# Editing a minibinder against an oyster C-type lectin domain

The surface this binder covers runs from a short target helix, across a loop carrying two neighboring isoleucines, to a cluster of mostly polar loops. It belongs to C-type lectin domain family 17, member A-like isoform X2, from Saccostrea cucullata. All structures and binding outcomes here come from computed models of the complex, not from measurements.

Target sequence: MEDITMIQVLILWSAPLLTCADCPTGWKNFQDKCYFLSHTLETWTGASIICQSYHSKLAEPNTHSEIGYLSSEVSSVSAGEFWVGITDIIAENQWIYDSSLTPIEITNWGPNEPDGQQGENCVIMSAWFHGKYADVECHTKRKFICERDKPLIGQIVG

Starting binder, 84 residues: DKKEERKEELMELLGIFFRNYYNKYPELGEKYGVNPENVEKILEKLSLEDLKELYKKFREVFQNGDPTEESLKKLFEELFKLAK

This is the structural model for those sequences.
């Protein structure tokens, strides 16, 4: 007699799909990542440090689907303005992902952005622009988005 | 000009990073004579290019999650060497 049932076979086939844990409480799930949209306001650097304490980074959207998802989330927040991990602090008008120091791959600027205002070296996603980017002064206080990969199940047990 | 504005912005961002991590590991700052009271004057001695390189090194330390005491030690050592 077989010791394996159809239920046991189905469980084995779904096991690779169960190796990634759910996102932490309070984080949103999209594709292979978890996102935290803050309720508190921080400077861009302060937000970056907070994301690091969550084992994450400021969000660095690099696919159209990711941008679309985050734009929708930002737009659902009244007057929402959220830091992302994009800056030109190294060289004016050379917008980079902060974690890798590489150029952004997809432009998502709002109308007339970036406007090149003095000292506007950091980027928000703005509900005013339907989630599109605007450059603002890094020292202003805004909400922020952290991103991280979904944790592996083994990491959660530990 | 734009160089001076860029330098001031980098100094301010690095100052915020330094103060945050000094509070985690104050003995590293004490060892290298770097503290919240003098960090701005130390950063003012650096050229714009040195400030850019220091910022890049800060980001490299944090690419893979929380910084360790050893990785922050390297950053404080670099700051001290550049300030000479």
């Amino acid at each position: 007699m077989e010791d394996i049932t159809m239920i046991q076979v189905l469980i084995l086939w779904s096991a690779p799909l169960l190796t990634c844990a759910d996102c932490p409480t309070g984080w949103k799930n999209f594709q292979d990542k978890c996102y935290f949209l803050s309720h508190t306001l921080e400077t861009w650097t302060g937000a970056s440090i907070i994301c690091q304490s969550y084992h994450s980074k400021l969000a660095e959207p690099n696919t159209h689907s990711e941008i679309g998802y985050l734009s929708s989330e930002v737009s659902s927040v009244s007057a929402g303005e959220f830091w992302v991990g994009i800056t030109d602090i190294i060289a004016e008008n050379q917008w980079i992902y902060d974690s890798s120091l590489t150029p952004i791959e997809i432009t998502n600027w709002g109308p007339n952005e970036p406007d090149g205002q003095q000292g506007e070296n950091c980027v928000i996603m703005s509900a005013w622009f339907h989630g599109k980017y605007a450059d603002v002064e890094c020292h202003t206080k805004r909400k922020f988005i952290c991103e991280r990969d979904k944790p592996l199940i083994g990491q959660i047990v530990g | 000009d734009k160089k001076e504005e860029r330098k001031e912005e980098l100094m301010e961002l690095l100052g915020i990073f330094f103060r945050n991590y000094y509070n985690k590991y104050p003995e590293l700052g004490e060892k290298y004579g770097v503290n919240p009271e003098n960090v701005e004057k130390i950063l003012e001695k650096l050229s714009l290019e040195d400030l850019k390189e220091l910022y890049k090194k800060f980001r490299e330390v944090f690419q893979n999650g929380d910084p360790t005491e050893e990785s922050l030690k390297k950053l404080f050592e670099e700051l001290f060497k550049l300030a000479k």

The binder presents two helices. Helix 1 stretches from the target's Q118 and H139, past I89, to T45 and I49. Helix 4 lies against the target's I90, D98, L101 and Q52. Each trial edits the parent, meaning the best design so far.

## E5K/F17L/F62Y/Q63L

Should E5K/F17L/F62Y/Q63L be expected to gain binding? No, predicted binding is neutral, and the parent stays.

On helix 1, K5 still touches target Q118, and L17 covers target T45 and I49 as phenylalanine did. On helix 4, Y62 adds contact with target S48 and a backbone hydrogen bond to Q52, while L63 rests on target S99 but gives up the hydrogen bond there.

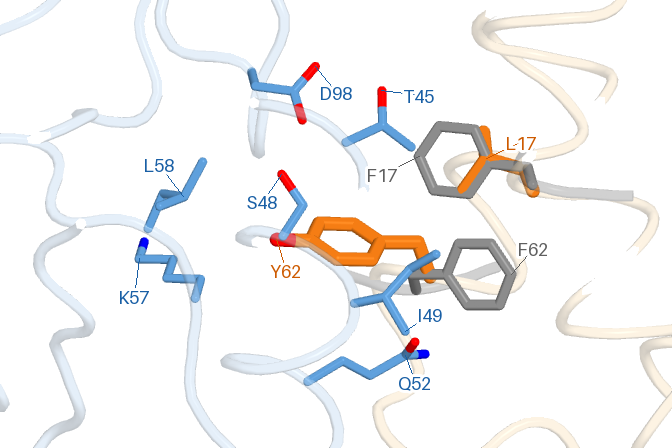
F62Y and F17L near target T45, S48, I49 and Q52, with old side chains gray, new ones orange and target residues blue. These views use one predicted model apiece and draw its polar contacts as dashes; the text follows the consensus of the predictions, so the two can differ.

## I16E/V34M/R59K

Is I16E/V34M/R59K predicted to be the better binder? Yes, it is predicted better and becomes the parent.

On helix 1, isoleucine at 16 only leaned on target T45. Glutamate keeps that contact and hydrogen-bonds to target T43, plausibly a better match for a hydroxyl-bearing patch. K59 preserves arginine's salt bridge with target D98, and loop residue 34 stays off the interface.

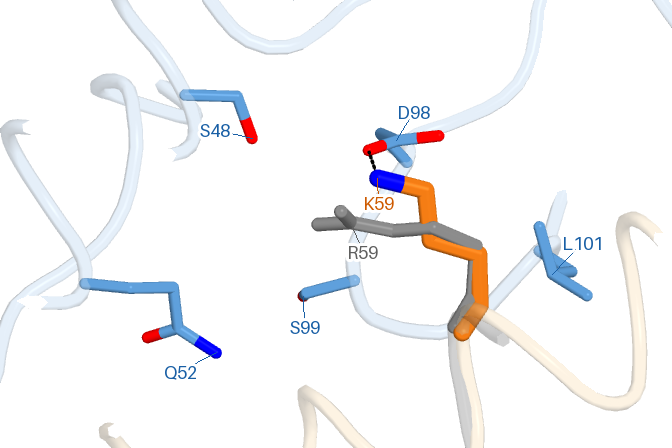
R59K beside target D98, S99 and L101.

## E5D/R6A/F62Y

How does binding shift, if at all, with E5D/R6A/F62Y? The prediction shifts downward, so the edits are dropped.

Binder R6, on helix 1, hydrogen-bonds to target N121 and the backbone of D88 and I89, while lying against I89 and E92. Alanine does none of this, which probably explains the decline. The shorter D5 also only grazes target Q118, and Y62's added contact with target I49 does not compensate.

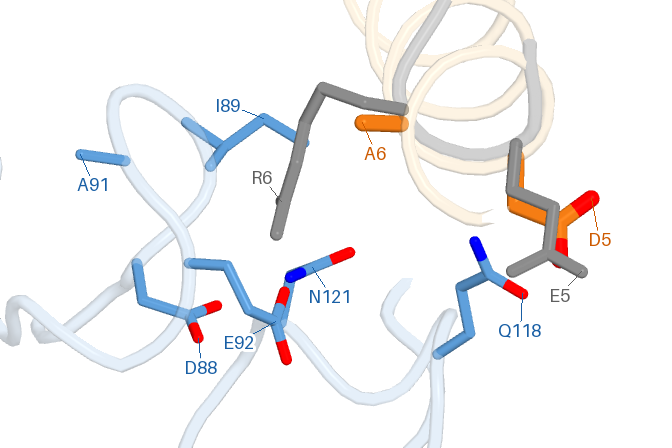
R6A and E5D near target D88, I89, E92, Q118 and N121.

## L13M/Q63G/D66E

Should L13M/Q63G/D66E count as a gain-of-binding variant? Yes, it gains predicted binding, and all three edits carry forward.

M13, midway along helix 1, touches the same target residues as leucine: W44, I89 and C138. Its flexible chain may fit that nonpolar patch better. G63 only brushes the target, while the longer loop residue E66 reaches the backbone of target S53 with a hydrogen bond. No edit can be credited alone.

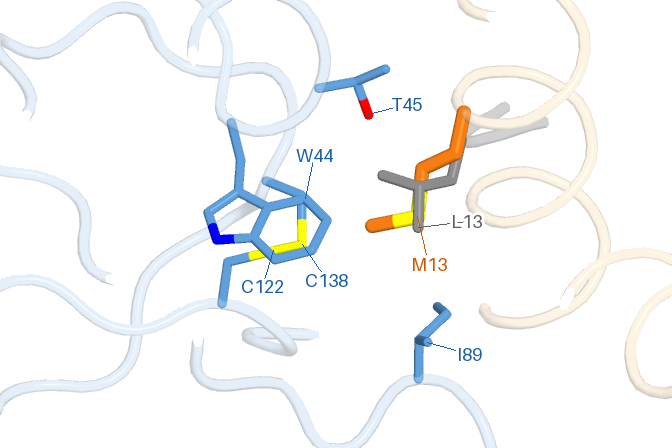
L13M among target W44, I89 and C138.

## R6M/L10Y/K59H/G65Y

Is R6M/L10Y/K59H/G65Y predicted to bind better? No, it is predicted worse, and the parent stands.

Methionine at 6 has length but none of arginine's hydrogen-bond donors, and H59 loses the salt bridge with target D98. Y10 adds hydrogen bonds to the backbone of target I89 and I90, and Y65 finds new surface around target H55, but these apparently cannot offset the losses.

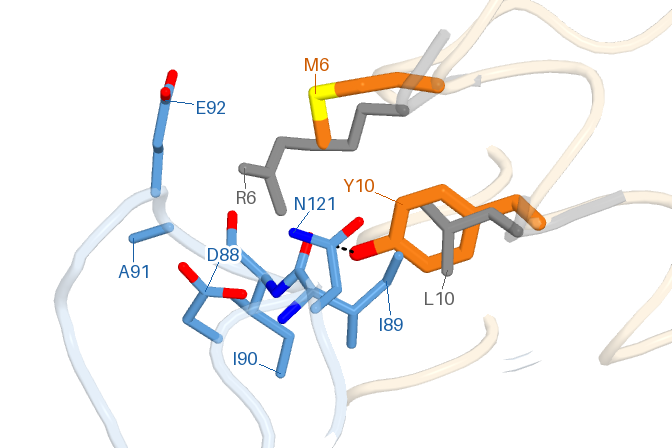
R6M and L10Y beside target D88, I89, I90 and E92.

## E5K/N20H/F62M

How does binding move with E5K/N20H/F62M? In the model it holds level, and the parent is retained.

K5 settles against target G119, which glutamate only grazed. H20 rests on target I49 as asparagine did, and residue 62 remains marginal at target Q52. Binder M13 loses touch with target C138.

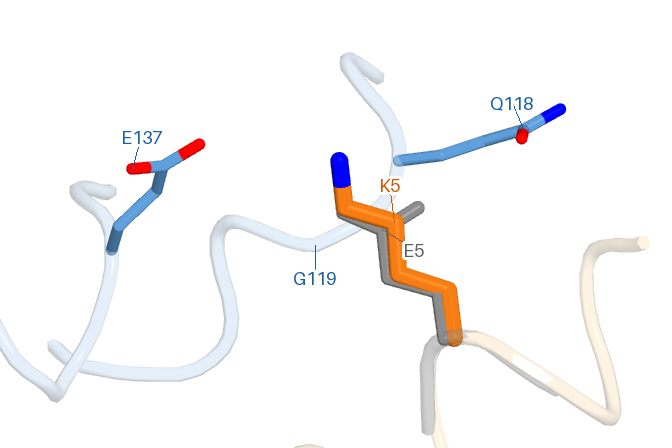
E5K near target Q118, G119 and E137.

## D1N/M11Q/K73D

Should D1N/M11Q/K73D be expected to gain binding? No, it is predicted neutral and is not kept.

These positions, at the binder's N-terminus and on helices 1 and 5, make no lasting target contact before or after. That is presumably why even a charge reversal passes unnoticed.

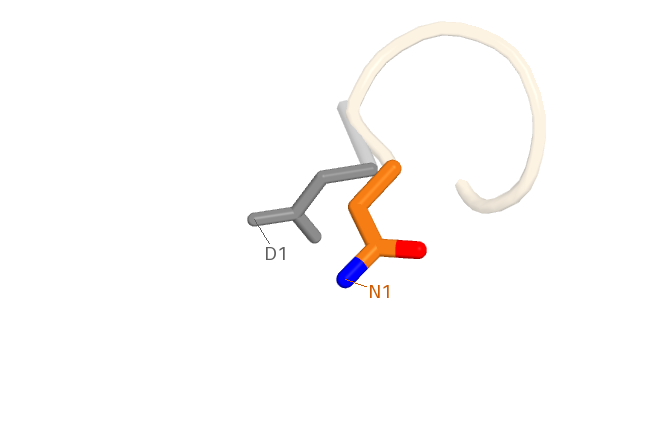
D1N, with no target residue near enough to draw.

## E9N/E12I/F17R/Y55H

Is E9N/E12I/F17R/Y55H the better binder in the model? No, it is predicted worse and is set aside.

N9 hydrogen-bonds to target N121 but leaves I89 and C138. R17 likewise trades target I49 for a hydrogen bond to S48. Binder H55 keeps target I90 but loses I89 and the bond to D98, and I12 loses a faint touch on target H139. Exchanging nonpolar contact for polar bonds seems a poor bargain here.

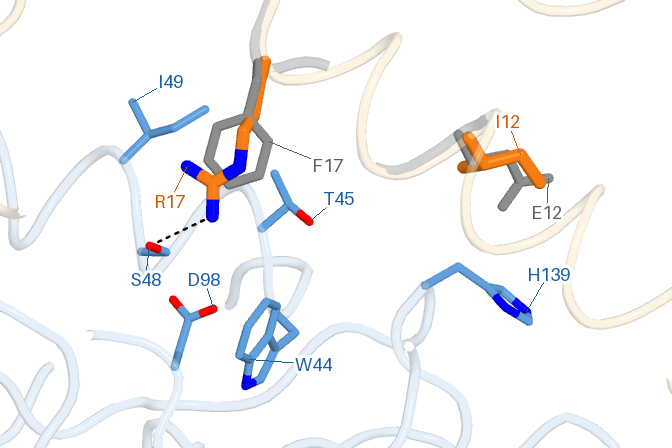
F17R and E12I near target T45, S48, I49 and H139.

## L10R/F17H/G63A

Which way does binding shift with L10R/F17H/G63A? It shifts sharply downward in the prediction, so the parent stays.

R10 hydrogen-bonds to the backbone of target I89, while binder R6 loses its hold on D88 and I89. The two arginines may be competing for one site. H17 still touches target T45 and I49, though with a more polar ring, and A63 makes no steady contact.

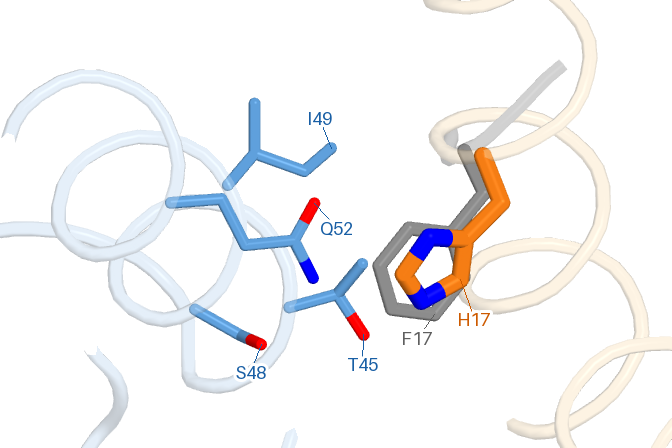
F17H beside target T45 and I49.

## R6E/E9L/K56G/K59P

Should R6E/E9L/K56G/K59P be considered a gain-of-binding variant? No, it loses heavily in predicted binding and is discarded.

E6 puts a negative charge where arginine bonded to the target's backbone, near acidic E92. G56 nearly lets go of target I90 and L101, and P59 forfeits the salt bridge with D98. Glycine and proline may also unsettle helix 4. L9 keeps contact with target I89 and C138, but binder M13 loses both.

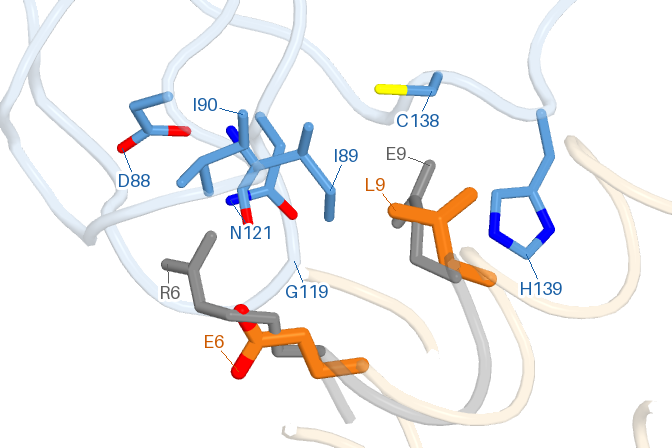
R6E and E9L near target D88, I89, N121 and C138.

## R6A/E12D/N20R/Y55F

Is R6A/E12D/N20R/Y55F predicted to be the better binder? No, it is predicted far worse, and nothing carries forward.

Alanine again strips away the hydrogen bonds of binder R6, the likeliest cause, and D12 falls out of reach of target H139. R20 gains a salt bridge with target E42. F55 gives up the hydrogen bond to target D98 and picks up contact with W44.

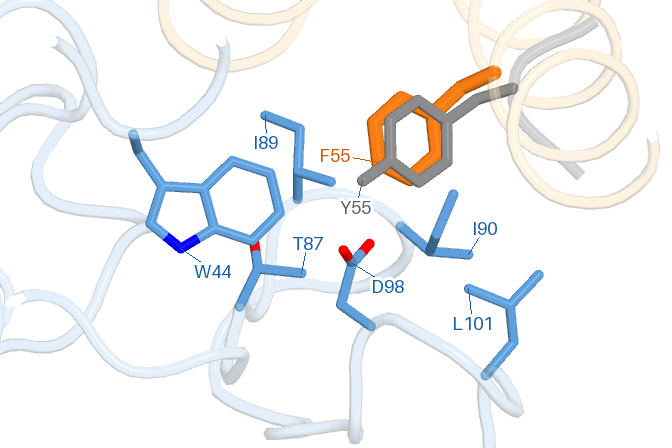
Y55F among target W44, I89, I90 and D98.

## D1N/F17L/N20H/Y55F

How does binding shift with D1N/F17L/N20H/Y55F? The prediction shifts upward, making this the new parent.

With R6 in place, F55 again trades the bond to target D98 for contact with W44, alongside I89 and I90. A plain aromatic ring may suit that hydrophobic cluster. L17 and H20 keep their predecessors' contacts on the target helix, and N1 touches nothing. All four edits appeared earlier in trials that did not advance, so an edit's company matters.

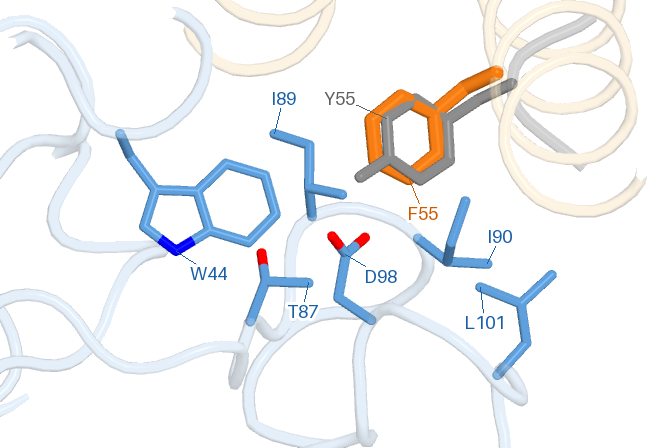
Y55F with target W44, I89, I90 and L101.

## E9V/E16Y/H20W/G65S

Should E9V/E16Y/H20W/G65S be expected to gain binding? No, the predicted loss is large, and the parent remains.

The binder shifts on the target. Y16 loses glutamate's hydrogen bonds to target T43 and G46, W20 leaves I49, and S65 makes no steady contact. V9 lies against target W44, I89 and C138 without its predecessor's hydrogen bonds, while binder M13 slips off the latter two. The two bulky rings may be displacing helix 1.

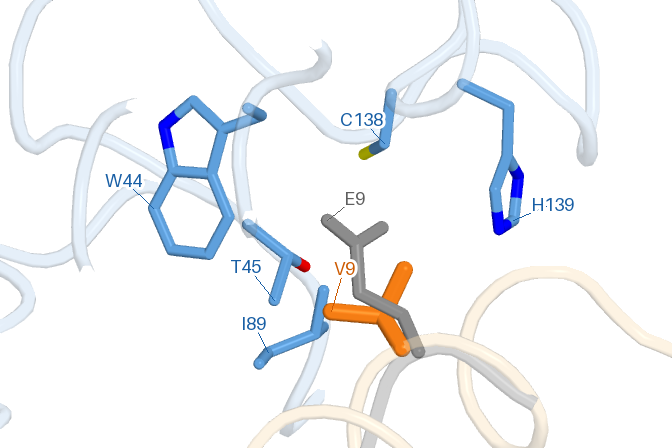
E9V near target W44, I89 and C138, with the old binder laid onto the new pose.

## E5K/E9T/G63A

Is E5K/E9T/G63A predicted to bind better? Yes, it is predicted better and takes over as parent.

T9 keeps contact with target I89 and C138, although glutamate's hydrogen bonds to N121 and C138 go. K5 lies more fully against target Q118 and G119, and A63 brushes S99. The contacts do not clearly explain the gain, but removing negative charge near an acidic target surface may help.

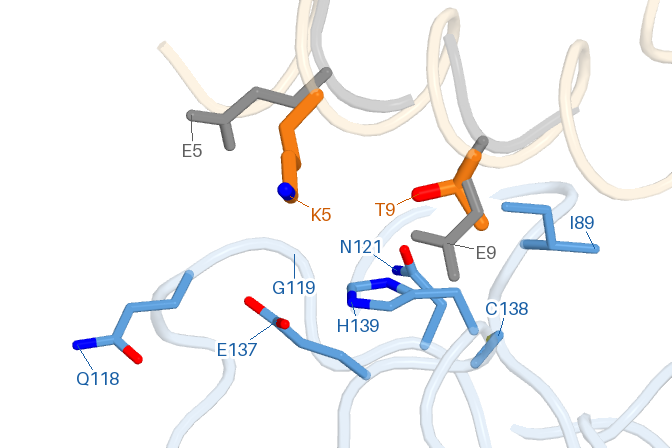
E9T and E5K near target I89, Q118, G119 and C138.

## E12Q/K56F/G65D

What happens to binding with E12Q/K56F/G65D? It shifts downward in the model, so these edits are left behind.

Q12 stays marginal at target H139, F56 covers target I90 and L101 as lysine did, and D65 adds a hydrogen bond to target H55. However, binder F55 loses target W44, and K59 loses a hydrogen bond to S48. Perhaps helix 4 sits less well.

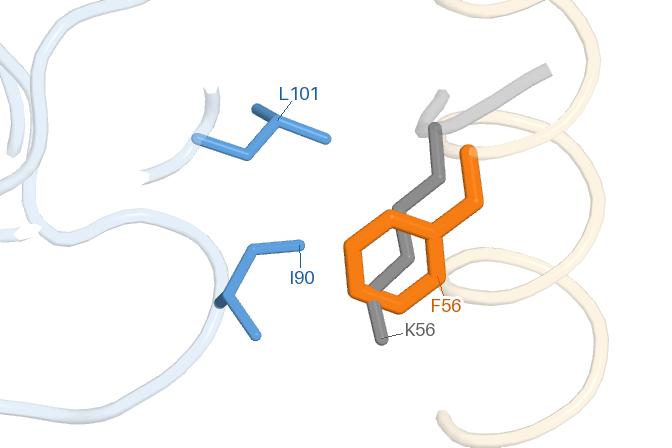
K56F against target I90 and L101.

## E12I/K56I/K59S/F62M

Should E12I/K56I/K59S/F62M count as a gain-of-binding variant? No, predicted binding is about the same, and the parent is kept.

I12 only grazes target H139, and I56 maintains contact with I90 and L101. S59 replaces the salt bridge to target D98 with a hydrogen bond, suggesting that a charge is not essential there. M62 loses a backbone bond to target Q52 but adds contact with I49.

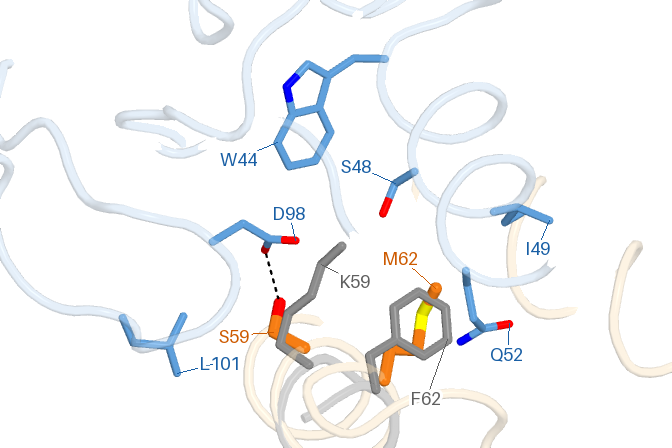
K59S and F62M near target I49, Q52, D98 and L101.

## The final design

The best design is the parent established by E5K/E9T/G63A. It is predicted to bind far better than the start, with a confidently modeled interface. Altogether it carries D1N/E5K/E9T/L13M/I16E/F17L/N20H/V34M/Y55F/R59K/Q63A/D66E.

Final sequence: NKKEKRKETLMEMLGELFRHYYNKYPELGEKYGMNPENVEKILEKLSLEDLKELFKKFKEVFANGEPTEESLKKLFEELFKLAK

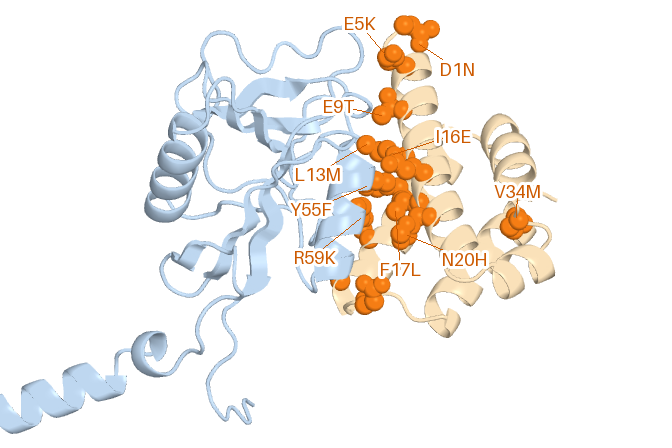
The whole final complex, with the target pale blue, the binder pale orange and side chains that differ from the start as orange spheres.

## What this target wants

Because edits always came in groups, these preferences are inferences. Most consistently, the predictions favor arginine at binder position 6, bonded to the backbone of target D88 and I89 and paired with E92. Every variant replacing it fares worse.

They also favor nonpolar cover for the target's W44, I89, I90 and C138, supplied by binder L10, M13 and F55, with a compact threonine at 9. Along the target helix, they favor glutamate at binder 16 for hydrogen bonds to T43 and G46, and leucine or phenylalanine at 17 against T45 and I49. On helix 4, lysine or isoleucine at 56 covers target I90 and L101, while lysine or serine at 59 engages D98.

The changes to avoid, on these predictions, are tyrosine or arginine at binder 10, polar residues at 17, large rings at 16 and 20 together, glycine at 56 with proline at 59, and replacement of G65.